# Antibody Fv variants against an ArsC family reductase

Target, an ArsC family reductase from Pseudomonadota (residues unprefixed): MTVLLYGIPNCDTVKKARTWLDANGVAYTFHDFKKQGVDEAMLRGWLKHVPLATLLNRKGTTWRTLSDADKARAEQEAGAIALMQQSPSLIKRPVLAHDGKVMVGFSADQYAGQF

Starting Fv (heavy chain H: and light chain L:, each numbered sequentially): VH: EVQLVESGGGLVQPGGSLRLSCAASGFSLIQYEMNWVRQAPGKGLEWVGEILNFDVDFTTHYAESVKGRFTISRDDSKNSLYLQMNSLKTEDTAVYYCARLRYDDQNEYDPNYLEGPWGQGTTVTVSS VL: DIVMTQTPLSLSVTPGQPASISCKSSQSLVDSEGDDELNWVLQKPGQSPQRLIYEASNRDSGVPDRFSGSGSGTDFTLKISRVEAEDVGVYYCMQTLKYVTFGQGTKLEIK

A model of the two together, with the target as the first chain:
């Protein structure tokens, strides 16, 4: 019933996901990480469904600019959660949540399989 | 259909100024780190500087040879990148390229973004 | 500053024969994910540069499989298994770990 899409609206993969959902008649609510924030419960909820390595962006600009100490903190789930709350750009996007399922990133084939 | 197109090159005297433009199409510039790279006649590629993405407030870094004289900026409403060059020297004579040089896994799902594009270049000649 | 050193600076190769280009960095190019931030770029005559290889060994889309990258840490190699006329140009290694630095370039010619 409720389809939730999370991310940063300026990201091309988020735009592609929204375009796909619109073109396929899927109603959804968009959660903008920058405007609406990211809380610990949200992150822990997603991590029940996907591994940390799937959710945490360790190849992007924000990660690359972190100190070595902060990067080391992210080896533990609690540290990674704190960093993703402080810097939502560390969360791979978009996150799609519906029907008790969580997907990270956008693939038209995978989205088609969900709906 | 990812494309970068540079413009604004020309002939300028030492001590002068010039502003280069780079228009991006096929992708949204705002999420990418962008670079200027130059090539003097008969020479190799030389990195000029970078402007990072929206996620880190568009922080800039420069090669030592241009620091304090060159400024990189962007206008994301026009999907465009700029290089302001001041206090130009004859050794700044080169073809200037804008380029997307870093791989980012946010884009691994789109093969067009894996081919980090370079523009065609615009020529700057600094001469008396 | 990470210094990139290429050898040789010039190659003349008979068509169909292999070619090999070495690139050495002044410090390790391994990032926090364990990937080498080493790229190979080709500039064909009269053209803009284009990336061939990223993360030391991954070919970009559309790059023929006669091109292969190898190496890790500070020592990297680009190999062309069978050189073709279209492979003529200048090959650069490029590090992206700490800002960006290019090697001097290796000019490949057909003999």
């Amino acid at each position: 019933m409720t389809v939730l899409l999370y991310g940063i609206p300026n990201c091309d993969t988020v735009k592609k996901a929204r375009t796909w959902l619109d073109a396929n008649g899927v109603a959804y609510t968009f959660h903008d990480f920058k405007k609406q924030g990211v809380d610990e419960a949200m992150l822990r909820g997603w991590l029940k469904h996907v591994p940390l390595a799937t959710l945490l962006n360790r190849k992007g600009t924000t990660w690359r600019t972190l100190s070595d100490a902060d990067k080391a903190r992210a080896e533990q789930e609690a540290g990674a959660i704190a960093l993703m709350q402080q810097s939502p750009s560390l969360i791979k996007r978009p996150v799609l949540a519906h029907d008790g399922k969580v997907m990270v990133g956008f693939s038209a084939d995978q989205y088609a399989g969900q709906f | 259909e990812v494309q970068l197109v540079e413009s604004g090159g020309g002939l300028v005297q030492p001590g002068g100024s010039l502003r280069l433009s780079c228009a991006a199409s096929g992708f949204s510039l705002i999420q990418y780190e962008m670079n200027w790279v130059r090539q003097a006649p008969g020479k190799g590629l030389e990195w000029v500087g970078e402007i990072l993405n929206f996620d880190v407030d568009f922080t800039t870094h420069y090669a030592e040879s241009v620091k304090g004289r060159f400024t990189i900026s962007r206008d994301d409403s026009k999907n465009s990148l700029y290089l302001q060059m001041n206090s130009l020297k004859t050794e700044d004579t080169a073809v200037y390229y804008c380029a997307r040089l870093r791989y980012d896994d946010q884009n691994e799902y789109d093969p067009n973004y894996l081919e980090g594009p370079w523009g065609q270049g615009t020529t700057v000649t600094v001469s008396s | 500053d990470i210094v990139m050193t290429q050898t040789p600076l010039s190659l003349s190769v008979t068509p169909g024969q292999p070619a090999s280009i070495s690139c050495k960095s002044s410090q390790s190019l391994v990032d926090s994910e364990g990937d080498d931030e080493l790229n190979w770029v080709l500039q064909k005559p009269g053209q803009s540069p284009q990336r061939l290889i990223y993360e030391a060994s991954n070919r970009d889309s559309g790059v023929p499989d006669r091109f292969s990258g190898s190496g890790s840490g500070t020592d990297f190699t680009l190999k062309i298994s069978r050189v073709e006329a279209e492979d003529v140009g200048v090959y650069y290694c490029m590090q992206t770990l700490k800002y960006v630095t290019f090697g001097q370039g290796t000019k490949l010619e057909i003999k």

All structures, and all verdicts on whether a substitution strengthened, weakened or preserved binding, were computed rather than measured.

## 1. H:R102E, H:D104G and L:E55Y

With H:R102E, H:D104G and L:E55Y, predicted affinity fell far below that of the starting design. In CDR-H3, H:E102 turned a like-charge pairing with target R64 into a salt bridge, and H:G104 made a backbone hydrogen bond with T61. However, L:Y55 gave up the salt bridge to K59, and H:D55 lost its own to R93. These losses may have outweighed the gains, though no single substitution could be blamed.

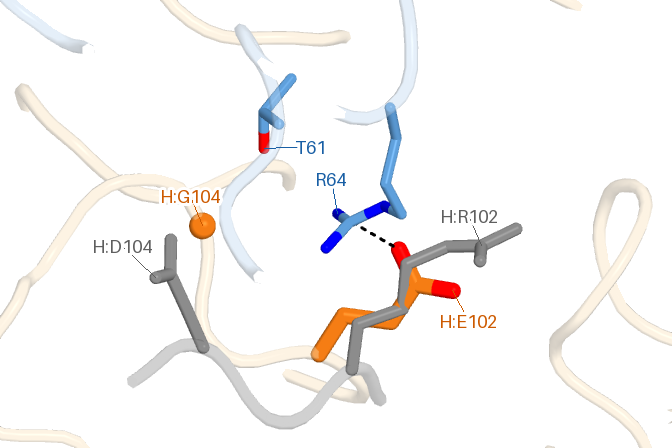
H:D104G and H:R102E near target T61 and R64, with the old binder laid onto the new pose, old side chains gray, new ones orange and target residues blue. Throughout, dashed lines are the polar contacts of just the one model drawn; a bond that most other predictions lack is treated as absent in the text.

## 2. H:I30Y, H:V56Q and H:Q106Y

Combining H:I30Y, H:V56Q and H:Q106Y left predicted affinity about level, so the starting design remained the running best. H:Q56 in CDR-H2 exchanged packing against target T61 for hydrogen bonds to T62 and T65, while H:N53 lost hold of T61. H:Y106 lay against I8 and C11 instead of N57 and R93, and H:Y30 only grazed N10, as the isoleucine had.

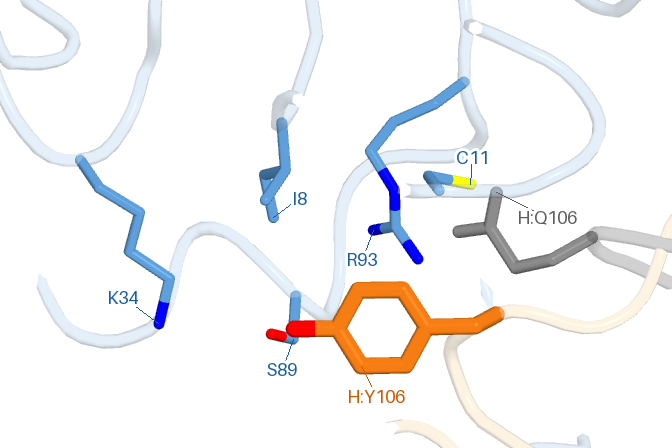
H:Q106Y among target I8, C11, K34, S89 and R93, with the old binder laid onto the new pose.

## 3. H:Q31N

H:Q31N in CDR-H1 made no appreciable difference to predicted binding. The shorter amide kept the hydrogen bond to the backbone of target D12 and also bonded to its side chain, but no longer rested against C11. Nearby, H:S28 lost its hydrogen bond to K15. The substitution was not kept.

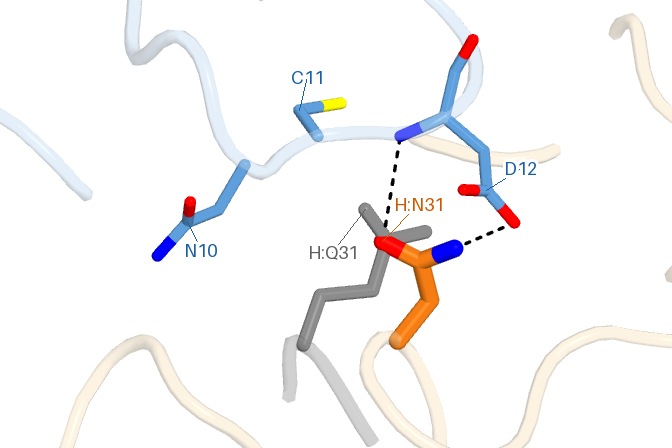
H:Q31N beside target N10, C11 and D12.

## 4. H:F27S, H:D105I and H:Y109A

The variant carrying H:F27S, H:D105I and H:Y109A had stronger predicted binding and became the running best. H:F27 and H:Y109 had only skimmed the target, and their smaller replacements made no lasting contact. H:D105 had lain against target K59 and formed a salt bridge with K92, whereas the isoleucine merely brushed K59. Elsewhere, H:V56 reached T62 and the L:S32 backbone bonded to R58, but H:S28 lost its hydrogen bonds. This mixed exchange did not clearly explain the gain.

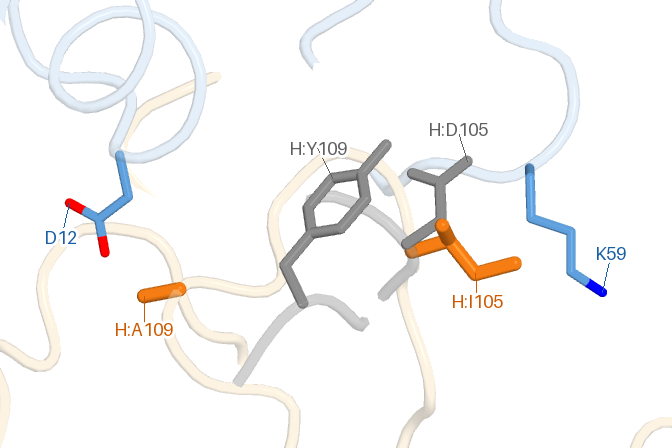
H:Y109A and H:D105I with target D12 and K59, the old binder laid onto the new pose.

## 5. H:Y32L

Adding H:Y32L to the new running best left predicted affinity essentially unchanged, and it was not carried forward. The CDR-H1 tyrosine had made only glancing contact with target D12, and the leucine made none that persisted. New contacts from H:D55 and H:D57 to K34 brought no evident benefit.

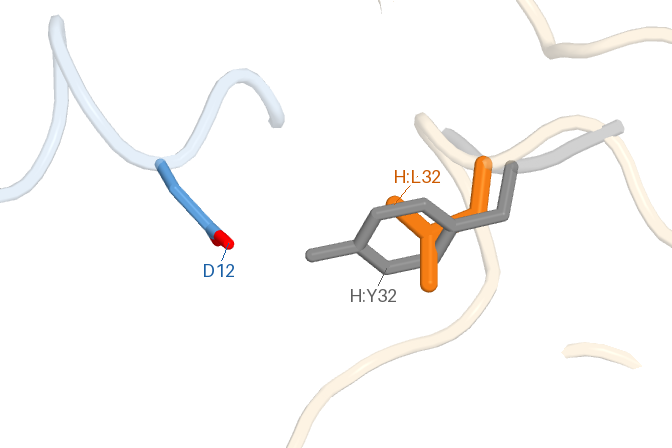
H:Y32L near target D12.

## 6. H:D55W

H:D55W in CDR-H2 weakened predicted binding. The aspartate had sat against target S89 and paired with the positive charge of R93. Tryptophan spread across I8, C11, S89 and R93 but could not form a salt bridge, suggesting that charge was worth more here than added surface.

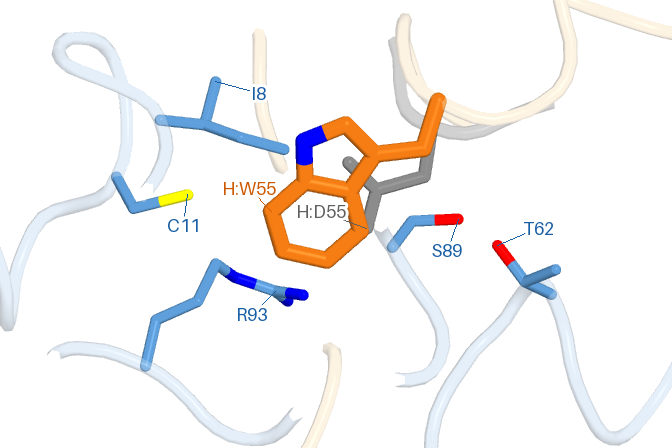
H:D55W among target I8, C11, T62, S89 and R93.

## 7. H:S27F

When H:S27F restored the starting phenylalanine, predicted affinity held steady. Neither residue engaged the target consistently, although CDR-H3 picked up contacts with K59, K92 and T13. The gain in variant 4 therefore probably came from H:D105I, H:Y109A or both. The running best retained serine.

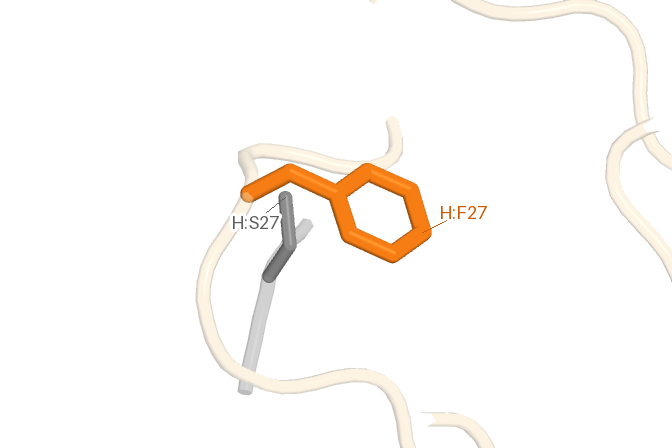
H:S27F, with no target residue close enough to be drawn.

## 8. L:D31G

With L:D31G in CDR-L1, predicted affinity fell. Glycine removed the salt bridge to target K59, and L:E37 lost its bridge to the same lysine. Both acids belonged to a cluster around K59, along with L:D35 and L:E55, so removing one member apparently unsettled another.

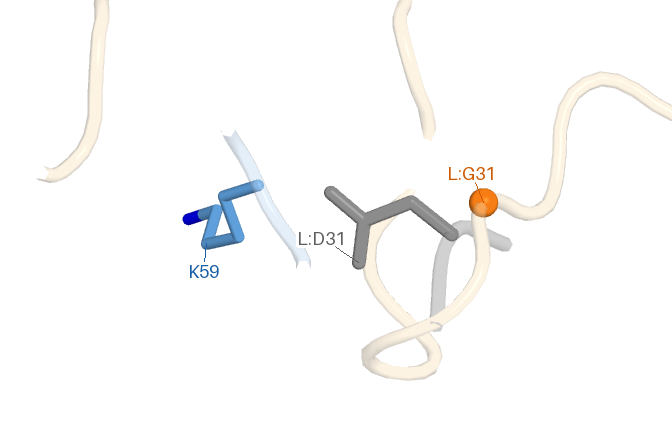
L:D31G beside target K59.

## 9. H:N53S

H:N53S in CDR-H2 gave weaker predicted binding than the running best. Asparagine had both packed against and hydrogen-bonded to target T61, which the shorter serine scarcely reached, and H:D104 came away from G60. A looser fit around T61 was a plausible cause, despite new contacts with C11, S89 and K59.

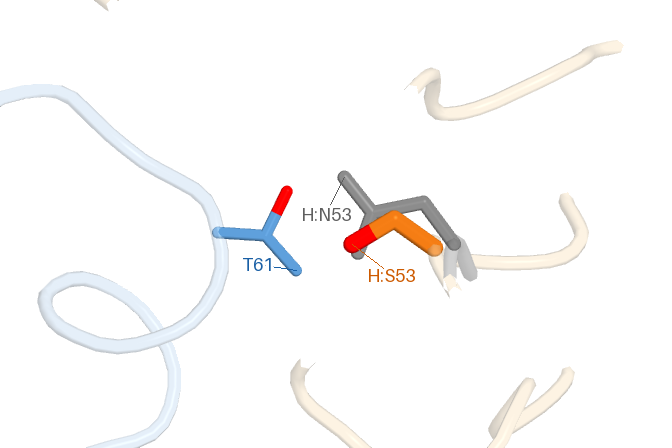
H:N53S beside target T61.

## 10. H:E33K, H:Y103L and L:L97W

Together, H:E33K, H:Y103L and L:L97W made predicted binding far weaker. The complex could not be modelled reliably, so the new contacts were unknown. H:E33 had hydrogen-bonded to target T61 and formed a salt bridge with R64, while H:Y103 and L:L97 had only grazed R64. Placing a lysine near that arginine was the likeliest problem, but it was never tested alone.

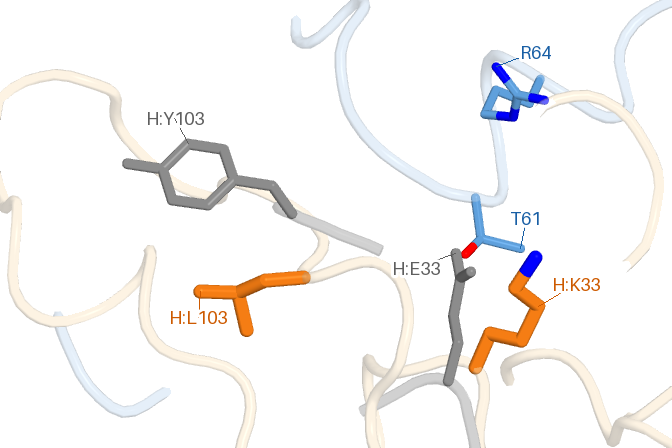
H:E33K and H:Y103L with target T61 and R64.

## 11. H:Q31H, H:Q106G and H:N107D

After H:Q31H, H:Q106G and H:N107D were introduced, predicted affinity fell sharply. H:H31 lay against target I8 and C11 but lacked the hydrogen bond to the D12 backbone. H:G106 made a backbone bond with R93 while giving up packing against N57 and K92. H:D107 gained hydrogen bonds to T13, yet brought its negative charge close to D12. Repulsion and the loss of the glutamines may each have contributed, as may the broken salt bridge between H:D55 and R93.

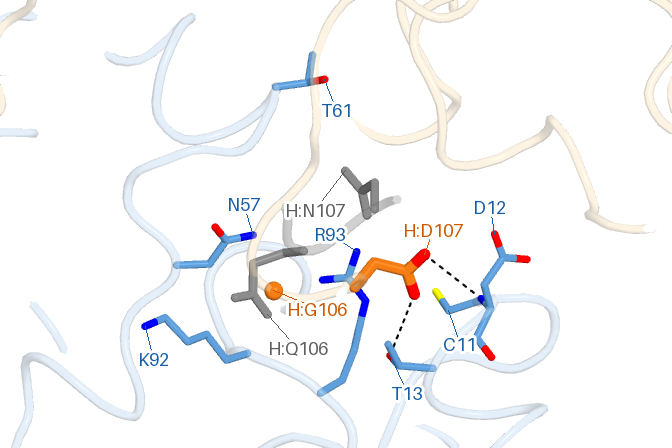
H:N107D and H:Q106G among target C11, D12, T13, N57, T61, K92 and R93.

## 12. H:R102D, L:D31Q and L:E55Q

For the combination of H:R102D, L:D31Q and L:E55Q, predicted binding was much weaker. H:D102 formed a salt bridge with target R64, but the neutral glutamines gave up the bridges to K59, and L:E37 lost its bridge too. As in variant 1, pairing with R64 apparently could not make up for stripping charge from around K59.

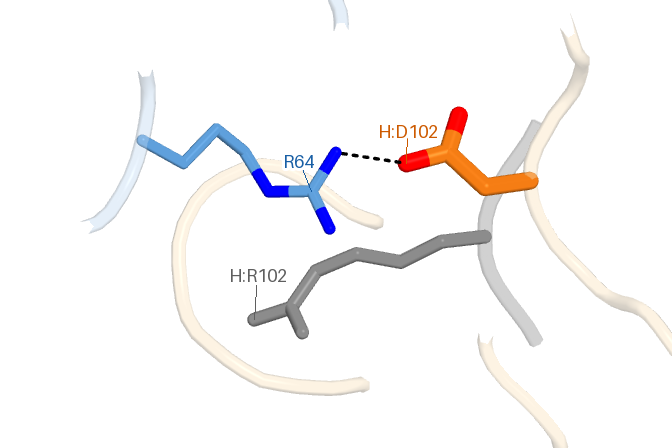
H:R102D beside target R64.

## 13. H:V56H

H:V56H alone caused a steep fall in predicted affinity. Valine had fitted against target T61 and T62. The larger histidine hydrogen-bonded to T62 and T65, while H:E33 and H:N53 lost their packing against T61. The rigid ring may have fitted this helical patch poorly. However, glutamine in variant 2 came with the same T61 losses and no net penalty, albeit alongside other substitutions, so the contacts were an incomplete explanation.

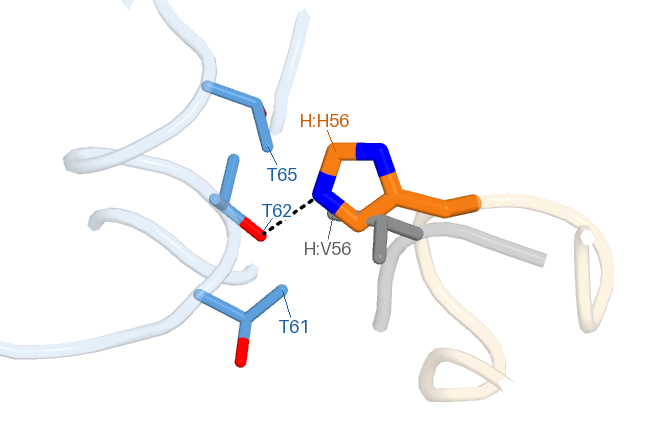
H:V56H beside target T61, T62 and T65.

## 14. H:N53T, H:D104S and L:D31T

The set H:N53T, H:D104S and L:D31T weakened predicted binding. H:T53 hardly met target T61, H:S104 lost the aspartate's packing against G60 and hydrogen bonds to T61, and L:T31 had no salt bridge to K59. This agreed with variants 8 and 9, though the share due to H:D104S remained unknown.

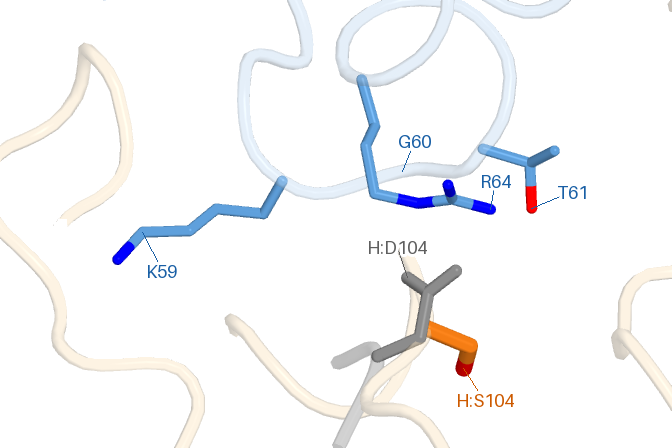
H:D104S near target K59, G60, T61 and R64.

## 15. H:G116Q

With H:G116Q near the end of CDR-H3, predicted affinity rose greatly, and this variant became the running best. Neither residue made sustained contact with the target. Elsewhere in the loop, H:Y103 settled against target K59, H:I105 made a backbone hydrogen bond with K59, and H:Q106 bonded to the R93 backbone. Replacing a flexible glycine may have steadied the loop in a shape suited to the target.

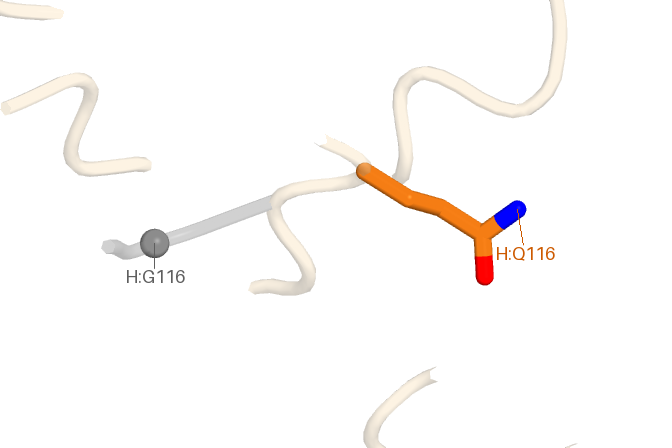
H:G116Q, with the old binder laid onto the new pose and no target residue close enough to be drawn.

## 16. H:I30S

H:I30S in CDR-H1 strengthened predicted binding and was carried forward. Isoleucine had rested against target N10, whereas serine only brushed D12. H:V56 gained contact with T65, while H:N53 lost its hydrogen bond to T61 and H:F54 left I8. A small polar residue may suit this polar edge, but the contacts offered no clear reason for the gain.

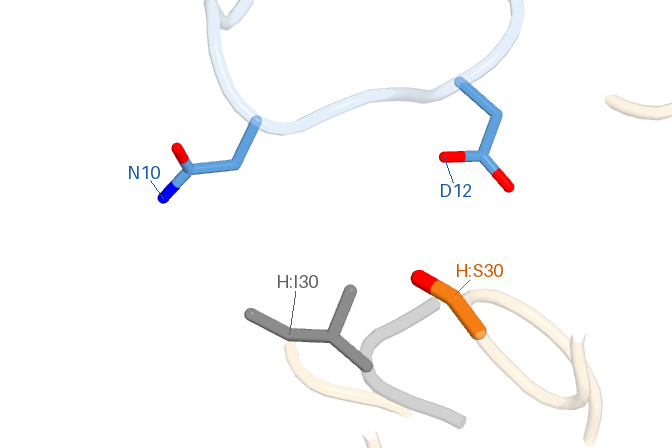
H:I30S near target N10 and D12.

## The overall best design

Variant 16 was the overall best, carrying H:F27S, H:I30S, H:D105I, H:Y109A and H:G116Q. Its predicted binding was far stronger than that of the starting design, and its interface was modelled with confidence.

Final sequence: VH: EVQLVESGGGLVQPGGSLRLSCAASGSSLSQYEMNWVRQAPGKGLEWVGEILNFDVDFTTHYAESVKGRFTISRDDSKNSLYLQMNSLKTEDTAVYYCARLRYDIQNEADPNYLEQPWGQGTTVTVSS VL: DIVMTQTPLSLSVTPGQPASISCKSSQSLVDSEGDDELNWVLQKPGQSPQRLIYEASNRDSGVPDRFSGSGSGTDFTLKISRVEAEDVGVYYCMQTLKYVTFGQGTKLEIK

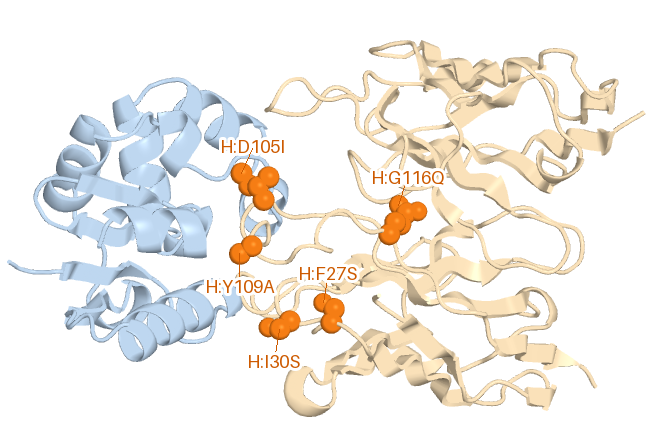
The whole final complex, with the target pale blue, the binder pale orange and side chains that differ from the start as orange spheres.

## What the target wants from a binder

The predictions favored acidic side chains facing the target's basic residues. L:D31, L:D35, L:E37 and L:E55 surrounded K59, while L:E33 paired with R58, H:E33 with R64 and H:D55 with R93. Single substitutions supported this most directly at L:D31 and H:D55. Around T61, T62 and T65, the favored arrangement was close packing by H:L52, an asparagine at H:53 and a compact valine at H:56.

In CDR-H3, the predictions preferred glutamine to glycine at H:116, away from the interface. In the best design, H:Y103, H:D104 and H:I105 lay along the target's N57 to T61 stretch, and H:Q106 reached C11 and R93. In CDR-H1, serine was preferred to isoleucine at H:30, either amide served at H:31, and H:27 and H:32 tolerated the changes tried.

The predictions argued against thinning the acidic cluster around K59, putting tryptophan at H:55 or histidine at H:56, shortening H:N53 and, less certainly, reversing the charge of H:E33. An acid at H:102 paired with R64, but appeared only in much weaker predicted binders that had also lost charge around K59, so its own value remained unresolved.